# Mutations in a minibinder against Asgard Smc

The target was the chromosome partition protein Smc from the Asgard group.

Target sequence: MLEEIRELLKRIDQIIDAEVRRNEDQIDDLKEKLSMFQDSEENLTSIHSQVKEITSELDTFKERSRLLQTKVNELSPLEDRNISFEEQIKKLKLQQEGYIFTIKVISKWIPSQKENIDVLVALASSSNHQSTFKSLHKETTIPAVTLKNRVMPILADNSLVEIEGEKVTLTISELED

Starting minibinder: MIEKKLSKLSPEELELFKAAAKDLDEELEKYAEKYKDEPELIKIVKKTNFKYFIKLFSAFVKQ

Predicted complex (target, then binder):
């Protein structure tokens, strides 16, 4: 009787000890899983912070890109205008060379008109194709009386120059239809 | 219209016109070679210069 009771108490103690050990093992396992979960949560928080920072930088770049595109849209018409001006300058330079050359060809084949032609060369070579009687006298060595009374009437009557007081302008703009 | 201006010229004046026009054409071809990257521009310049040549020739040949 006493021996059986003592054996039963030993079995009960063994059962309790096994149950306690099993619970301790479960607690340790849960602590380990909790620690791994906490590490993962810290990594996710760090990633979330990095994504938030990258998103903010992306928004900044999008705004800069939008402002730059606006600037490009404002500058594009000016670039087109500059290209057009460069083409006009090329055209005017080539026309000027052509006019001087054409006048010089006429001088070669109609040498009796040298005085009239020398005035046209001087005008074509001048800034804005304009000069004065005084400057033309100095440049061509044609007497002022001859310029006034013979050369300029011939040139004006043929619509080759326009005269406004002392100012003489080469007529190179298209007067024909 | 060019034919009307040229019809007023004597045979001698016409021969002079032909010689001068040939000289101009030859020299403009030299410019065409120099500026061959700008063929449309060269066409305009040639046309404008021949118009100006006719105007100058007509003004001076009978002076």
């Amino acid at each position: 009787m006493l021996e059986e009771i003592r054996e039963l108490l030993k079995r009960i103690d063994q059962i309790i000890d096994a149950e306690v050990r099993r619970n301790e093992d479960q607690i340790d396992d849960l602590k380990e899983k909790l620690s791994m979960f906490q590490d993962s949560e810290e990594n996710l928080t760090s990633i979330h912070s990095q994504v938030k920072e990258i998103t903010s930088e992306l928004d900044t770049f999008k705004e800069r890109s939008r402002l730059l595109q606006t600037k490009v849209n404002e500058l594009s018409p000016l670039e087109d205008r500059n290209i057009s001006f460069e083409e006009q300058i090329k055209k005017l330079k080539l026309q000027q060379e052509g006019y001087i050359f054409t006048i010089k060809v006429i001088s070669k084949w109609i040498p009796s008109q040298k005085e009239n032609i020398d005035v046209l060369v001087a005008l074509a070579s001048s800034s804005n194709h304009q000069s004065t009687f005084k400057s033309l006298h100095k440049e061509t060595t044609i007497p002022a009386v001859t310029l006034k009374n013979r050369v300029m009437p011939i040139l004006a009557d043929n619509s080759l120059v326009e005269i406004e007081g002392e100012k003489v302008t080469l007529t190179i703009s298209e007067l024909e239809d | 219209m060019i034919e009307k201006k040229l019809s007023k010229l004597s045979p001698e004046e016409l021969e002079l016109f032909k010689a001068a026009a040939k000289d101009l054409d030859e020299e403009l071809e030299k410019y065409a070679e120099k500026y061959k990257d700008e063929p449309e521009l060269i066409k305009i310049v040639k046309k404008t210069n021949f118009k100006y040549f006719i105007k100058l020739f007509s003004a001076f040949v009978k002076q």

All structures were modeled rather than measured, so every effect on binding is a prediction.

## V61F

Binder Val61 only grazed target Ile110. The calculation disfavored phenylalanine here. The ring packed against Ile110, and binder Ile44 and Phe60 gained contacts, so the contacts did not explain the result.

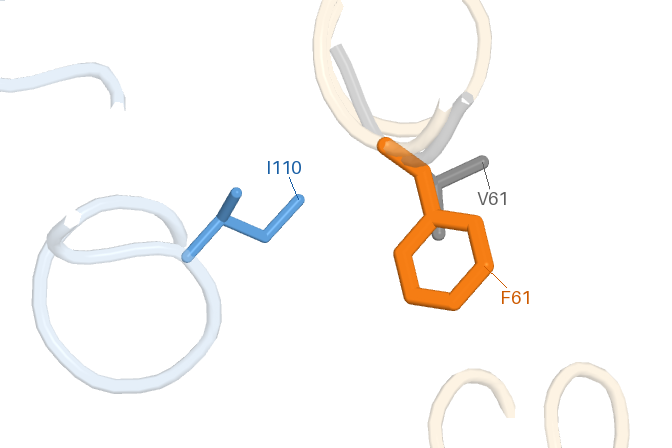
V61F beside target Ile110, with the old side chain gray, the new one orange and the target blue. Each close-up shows one of several predicted models, with close polar atoms joined by dashes; some don't hold up in repeat predictions, and the text doesn't count them.

## L16Y, L41Q, F53W and A59L

Binder Leu16 touched target Trp109, Leu41 met Lys90, Lys91 and Leu94, Phe53 met Thr102 and Ile106, and Ala59 met Asn158. This variant was strongly disfavored. No reliable complex emerged, and no single mutation could be blamed.

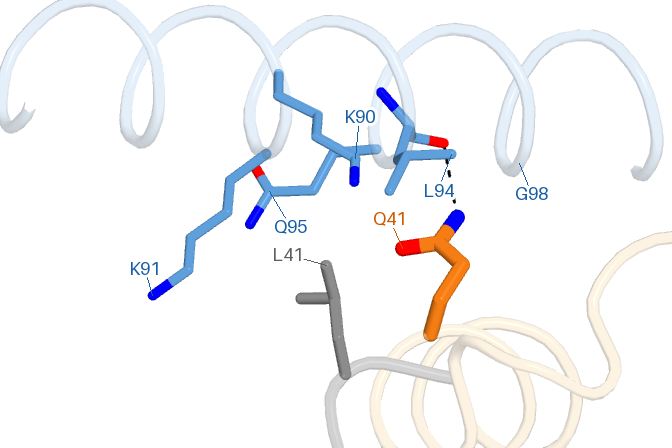
L41Q near target Lys90, Lys91 and Leu94.

## F60Y

Binder Phe60 sat among target Ile110, Gln113, Asn116, Ile117, Leu120, Leu155 and Leu160. Tyrosine was heavily disfavored by the calculation. It kept only Ile110, shifting toward Ile106 and Ser112. The largely nonpolar pocket probably accommodated the added hydroxyl poorly.

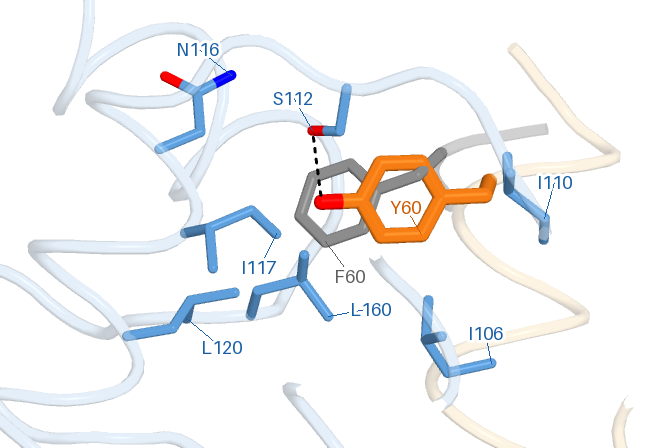
F60Y with target Ile106, Ile110, Ser112 and Leu120.

## A20G, L24M, F57K and A59L

Binder Ala20 rested on target Trp109, Leu24 on Phe101, Thr102 and Val105, Phe57 on Ile106 and Ile110, and Ala59 on Asn158. The calculation strongly disfavored the combination. Its placement was uncertain; a lysine facing isoleucines was a plausible but untested cause.

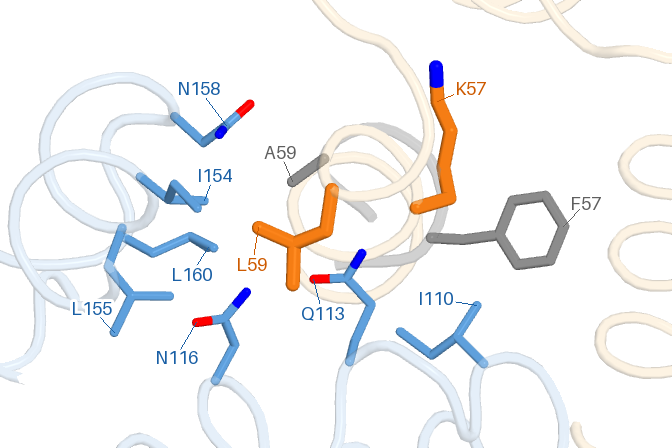
A59L and F57K near target Ile110, Asn158 and Leu160.

## F57A

Binder Phe57 covered target Ile106 and Ile110. Truncation to alanine was strongly disfavored. Ala57 touched Trp109 instead, and binder Leu24 lost target Val105. The isoleucines apparently needed a large hydrophobic partner, which lysine would not have supplied either.

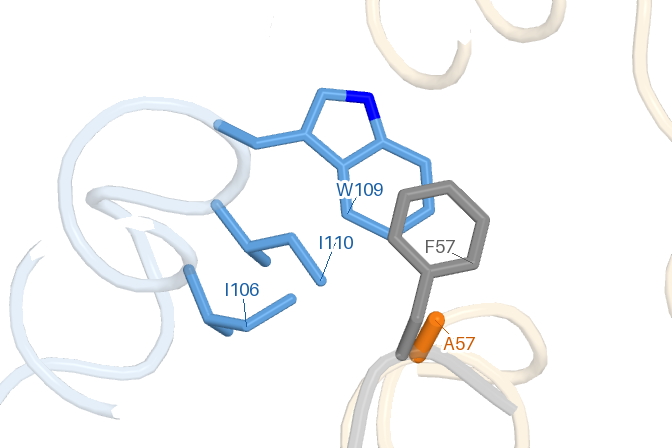
F57A with target Ile106, Trp109 and Ile110.

## L16A, A20S, I42F and A59G

Binder Leu16 and Ala20 lay against target Trp109 and Ala59 against Asn158, while Ile42 had no consistent target contact. Together, the mutations were heavily disfavored. Without a dependable model of the complex, the cause remained open.

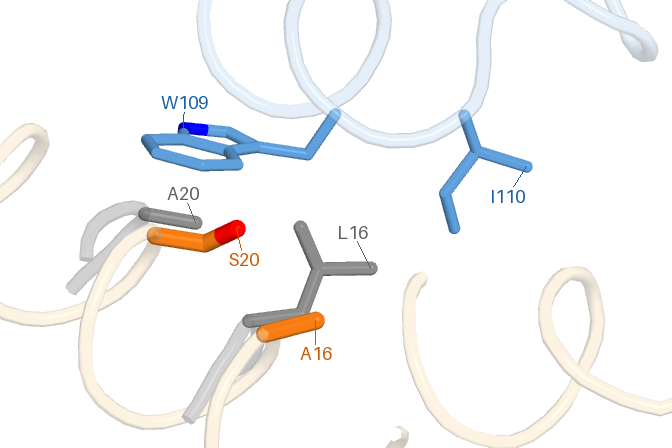
A20S and L16A near target Trp109 and Ile110.

## L56I

Binder Leu56, in the third helix, contacted target Ile103, Ile106 and Leu160. The calculation favored isoleucine, and this variant became the running best.

Ile56 kept both isoleucines and exchanged Leu160 for Tyr99. Binder Ile44 reached target Leu175, and Tyr52 gained Ile172 and a hydrogen bond to the Ser173 backbone. Binder Thr48, Tyr52 and Phe60 lost target Tyr99, Ile103 and Ile110, respectively. Branching nearer the backbone may have seated the helix better while preserving hydrophobic packing.

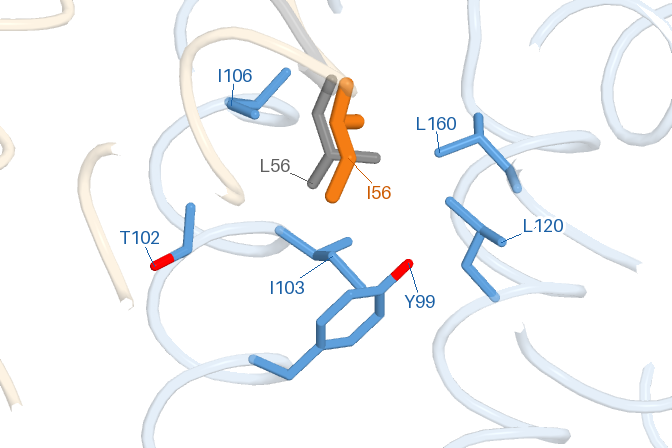
L56I among target Tyr99, Ile103, Ile106 and Leu160.

## T48I

In the running best, binder Thr48 touched target Leu175. Isoleucine was disfavored at this position. It kept that contact, and binder Tyr35 gained a hydrogen bond to target Glu97, but Leu24 lost target Thr102 and Tyr52 lost its packing on Ser173. The extra bulk possibly disturbed the fit without reaching a new partner.

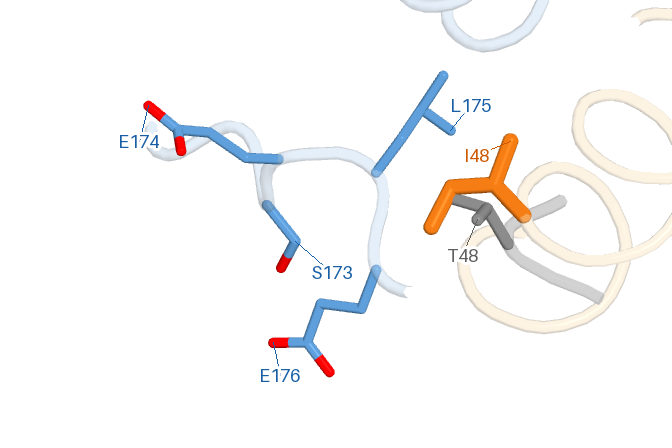
T48I beside target Glu174 and Leu175.

## N49G

Binder Asn49 lay against target Gly98. The calculation strongly disfavored its replacement with glycine. The Gly49 backbone hydrogen-bonded to Thr102, while binder Ile44 and Thr48 moved from target Leu175 to Leu94 and Gln95, respectively. Glycine probably left a gap and made the helix less stable.

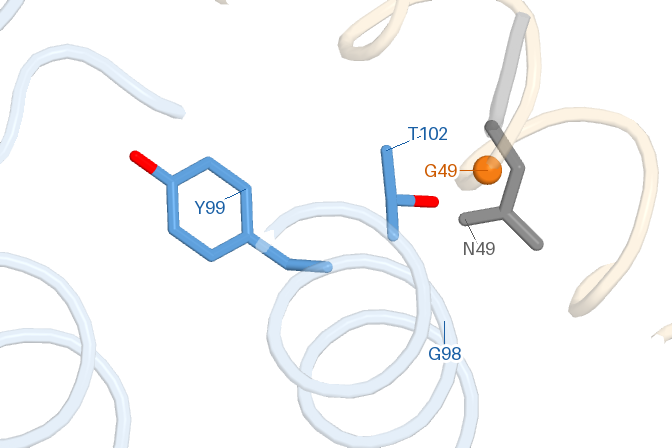
N49G facing target Gly98, Tyr99 and Thr102.

## Y31F, V45I, Y52L and F60L

Binder Tyr31 hydrogen-bonded to target Glu97, and Val45 touched Leu94 and Leu175. Binder Tyr52 contacted target Gly98, Tyr99, Thr102, Ile172 and Ser173, including a backbone hydrogen bond to the last. Binder Phe60 occupied the pocket around target Ile117, Leu120 and Leu160. This set was favored by the calculation and was carried forward alongside L56I.

Phe31 packed on target Leu94, Glu97 and Phe101, and Ile45 on Leu94 and Gln95. Leu52 met target Tyr99, Ile103 and Leu175, while Leu60 retained Gln113, Asn116, Ile117 and Leu160. Target Glu97 gained a salt bridge from binder Lys34 and a hydrogen bond from Tyr35, although some packing was lost elsewhere. Better matching of nonpolar and polar partners may have helped, but no mutation's contribution was isolated.

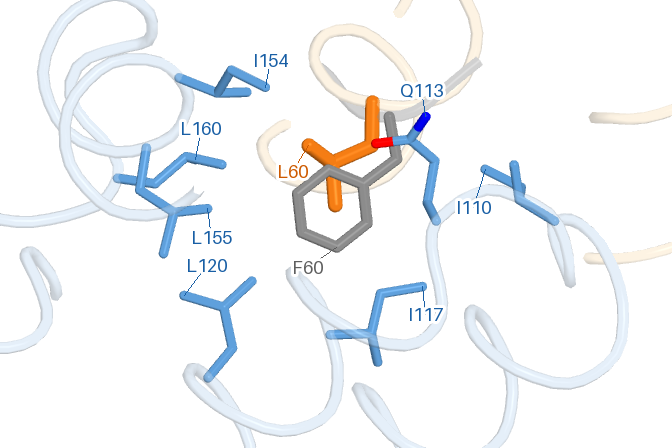
F60L among target Gln113, Ile117, Leu120 and Leu160.

## D23A, L52F, F53H and Q63R

Binder Asp23 formed a salt bridge with target Lys108 and a hydrogen bond with Trp109. Binder Leu52 touched target Tyr99, Ile103 and Leu175, Phe53 touched Ile106, and Gln63 touched Gln113 and Ile154. The variant was strongly disfavored against the running best. No trustworthy arrangement was found; losing the acid or placing polar histidine against Ile106 could have contributed.

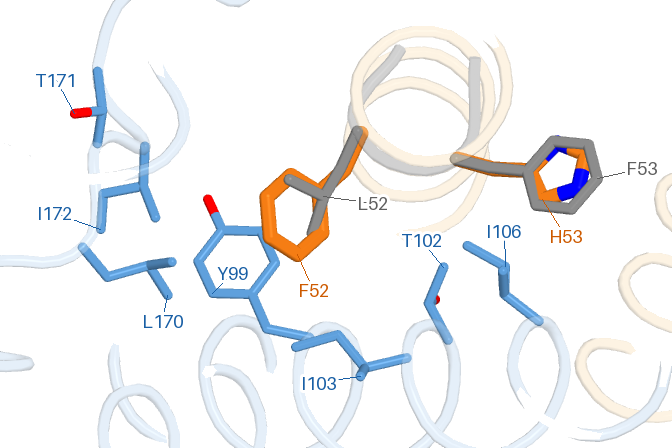
L52F and F53H near target Tyr99, Ile103 and Ile106.

## L16H, E27A, E38N and N49R

Binder Leu16 brushed target Trp109, Glu27 lay on Phe101, and Glu38 formed a salt bridge with Lys90. Binder Asn49 now hydrogen-bonded to target Thr102 and the Tyr99 backbone while packing on Gly98. The calculation heavily disfavored these mutations.

His16 and Ala27 kept their partners, but Asn38 had no steady contact. Arg49 stayed on Gly98 and bonded instead to the backbone of target Leu94 and Gln95. The lost salt bridge and redirected hydrogen bonds were plausible causes that could not be separated.

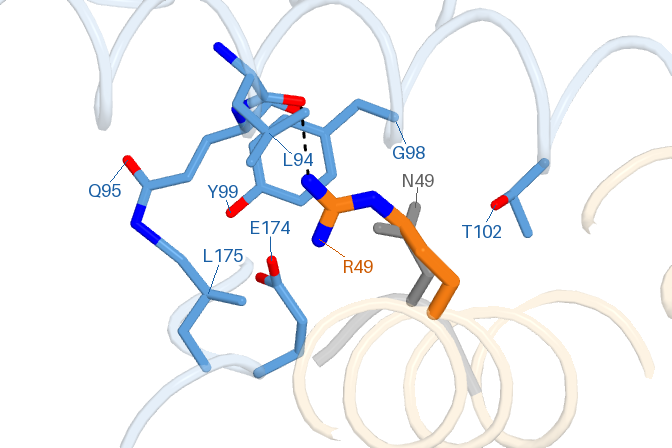
N49R near target Leu94, Gln95, Gly98 and Thr102.

## A20G

Binder Ala20 packed against target Trp109. Glycine was neither favored nor disfavored, and the running best was retained. Gly20 made only glancing contact with Val105 and Trp109, suggesting that the methyl group contributed little.

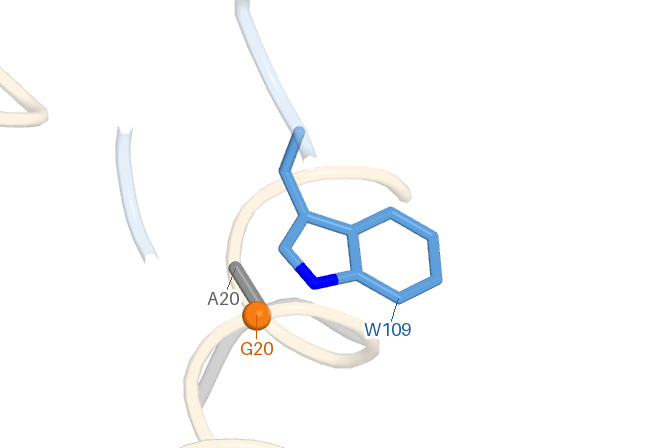
A20G beside target Trp109.

## A20Y, L41R, K47N and K55E

Binder Ala20 touched target Trp109 and Leu41 touched Lys91 and Leu94, whereas Lys47 had no regular partner. Binder Lys55 packed on target Leu160, formed a salt bridge with Glu174 and bonded to the backbone of Ser159 and Thr171. The combination was strongly disfavored, and no credible complex was modeled. Repulsion of Glu55 by Glu174, or of Arg41 by Lys91, was possible, as was crowding by Tyr20.

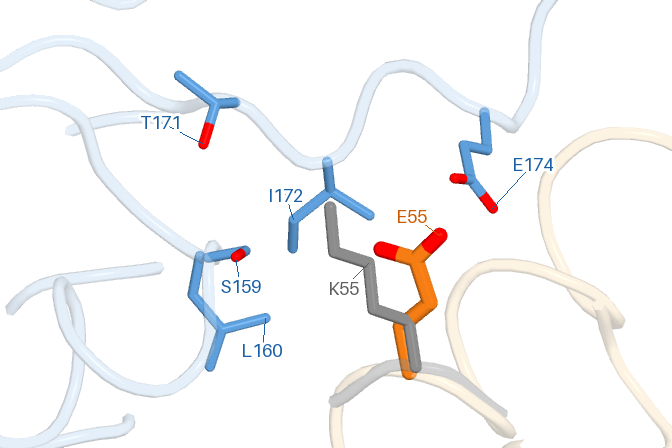
K55E near target Ser159, Thr171 and Glu174.

## N49G

In the current running best, binder Asn49 packed on target Gly98 and hydrogen-bonded to Thr102 and the Tyr99 backbone. The calculation disfavored glycine, though less sharply than before. Gly49 barely reached Thr102, and binder Ala59 lost target Leu160. As with arginine, the results suggested that a compact polar side chain suited this site better.

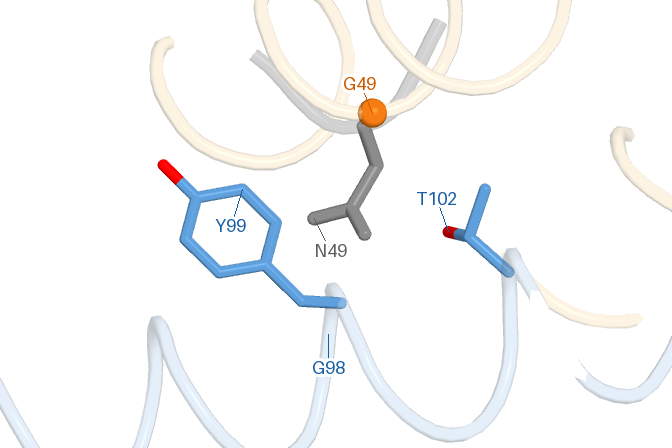
N49G opposite target Gly98, Tyr99 and Thr102.

## L16I

Binder Leu16 made marginal contact with target Trp109. The calculation was essentially indifferent to isoleucine, which was not carried forward. Ile16 packed more firmly on Trp109, but this peripheral contact apparently mattered little.

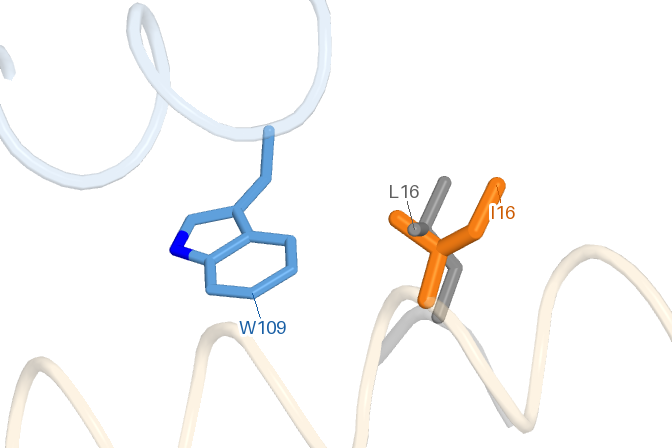
L16I beside target Trp109.

## D23K, F31Y, N49T and L60F

Binder Asp23 engaged target Val105, Lys108 and Trp109, and Phe31 covered Leu94, Glu97 and Phe101. Binder Asn49 bonded to target Tyr99 and Thr102, and Leu60 sat by Ile117 and Leu160. This variant was heavily disfavored by the calculation and could not be placed reliably. Tyr31 and Phe60 had been tolerated earlier, making N49T or the charge reversal opposite Lys108 likelier causes.

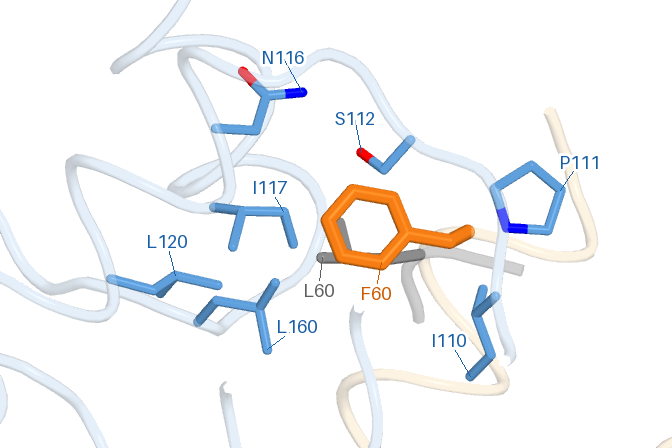
L60F among target Ile110, Ile117, Leu120 and Leu160.

## A20L

Binder Ala20, in the second helix, rested on target Trp109. The calculation strongly disfavored leucine. Leu20 packed on Val105 and Trp109, but binder Ala19 lost Trp109, and Asp23 lost both Val105 and its salt bridge with Lys108. Since glycine was tolerated, the added bulk probably wedged the helices apart.

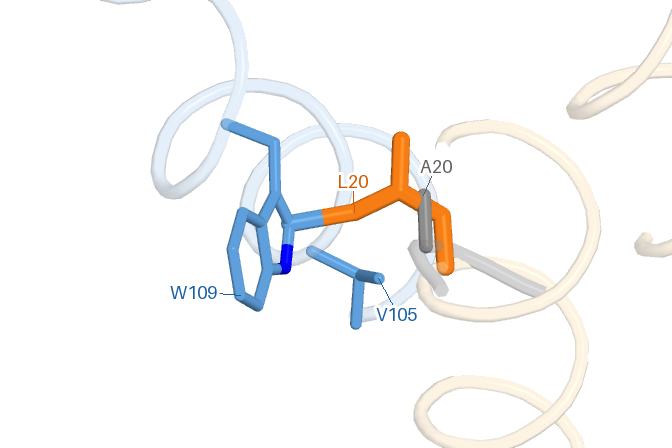
A20L against target Val105 and Trp109.

## Final design

The overall best carried Y31F, V45I, Y52L, L56I and F60L. It was strongly favored over the starting design, and its interface was predicted with confidence.

Final sequence: MIEKKLSKLSPEELELFKAAAKDLDEELEKFAEKYKDEPELIKIIKKTNFKLFIKIFSALVKQ

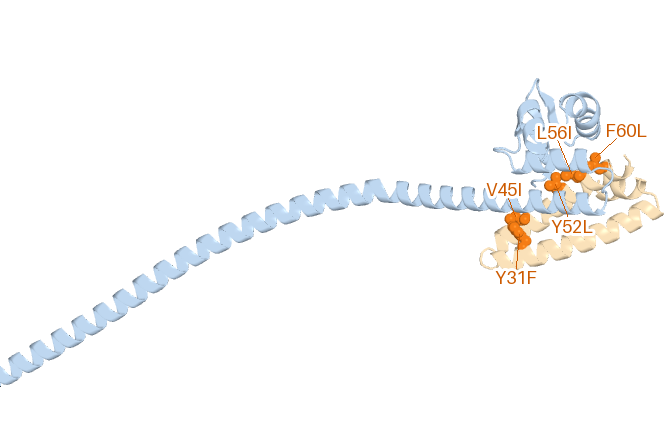
The final complex, with the target pale blue, the binder pale orange and the mutated side chains as orange spheres.

## What the target wants from a binder

The predictions favored a hydrophobic face running along the target helix from Leu94 to Ile110. Single mutations supported binder Ile56 against target Ile103 and Ile106, and bulky Phe57 against Ile110. Binder position 60 accepted leucine or phenylalanine by target Ile117 and Leu160. Phe31, Ile45, Leu52 and Leu60 were favored only as a group.

Among polar residues, binder Asn49 suited the tight space opposite target Gly98 and Thr102. The modeled interface also paired binder Asp23, Lys34, Glu38 and Lys55 with target Lys108, Glu97, Lys90 and Glu174, respectively, although none was mutated alone.

The predictions favored keeping binder position 20 small beside target Trp109. They argued against glycine at 49, alanine at 57, tyrosine at 60 and added bulk at 48 or 61, even where a larger side chain made more contact.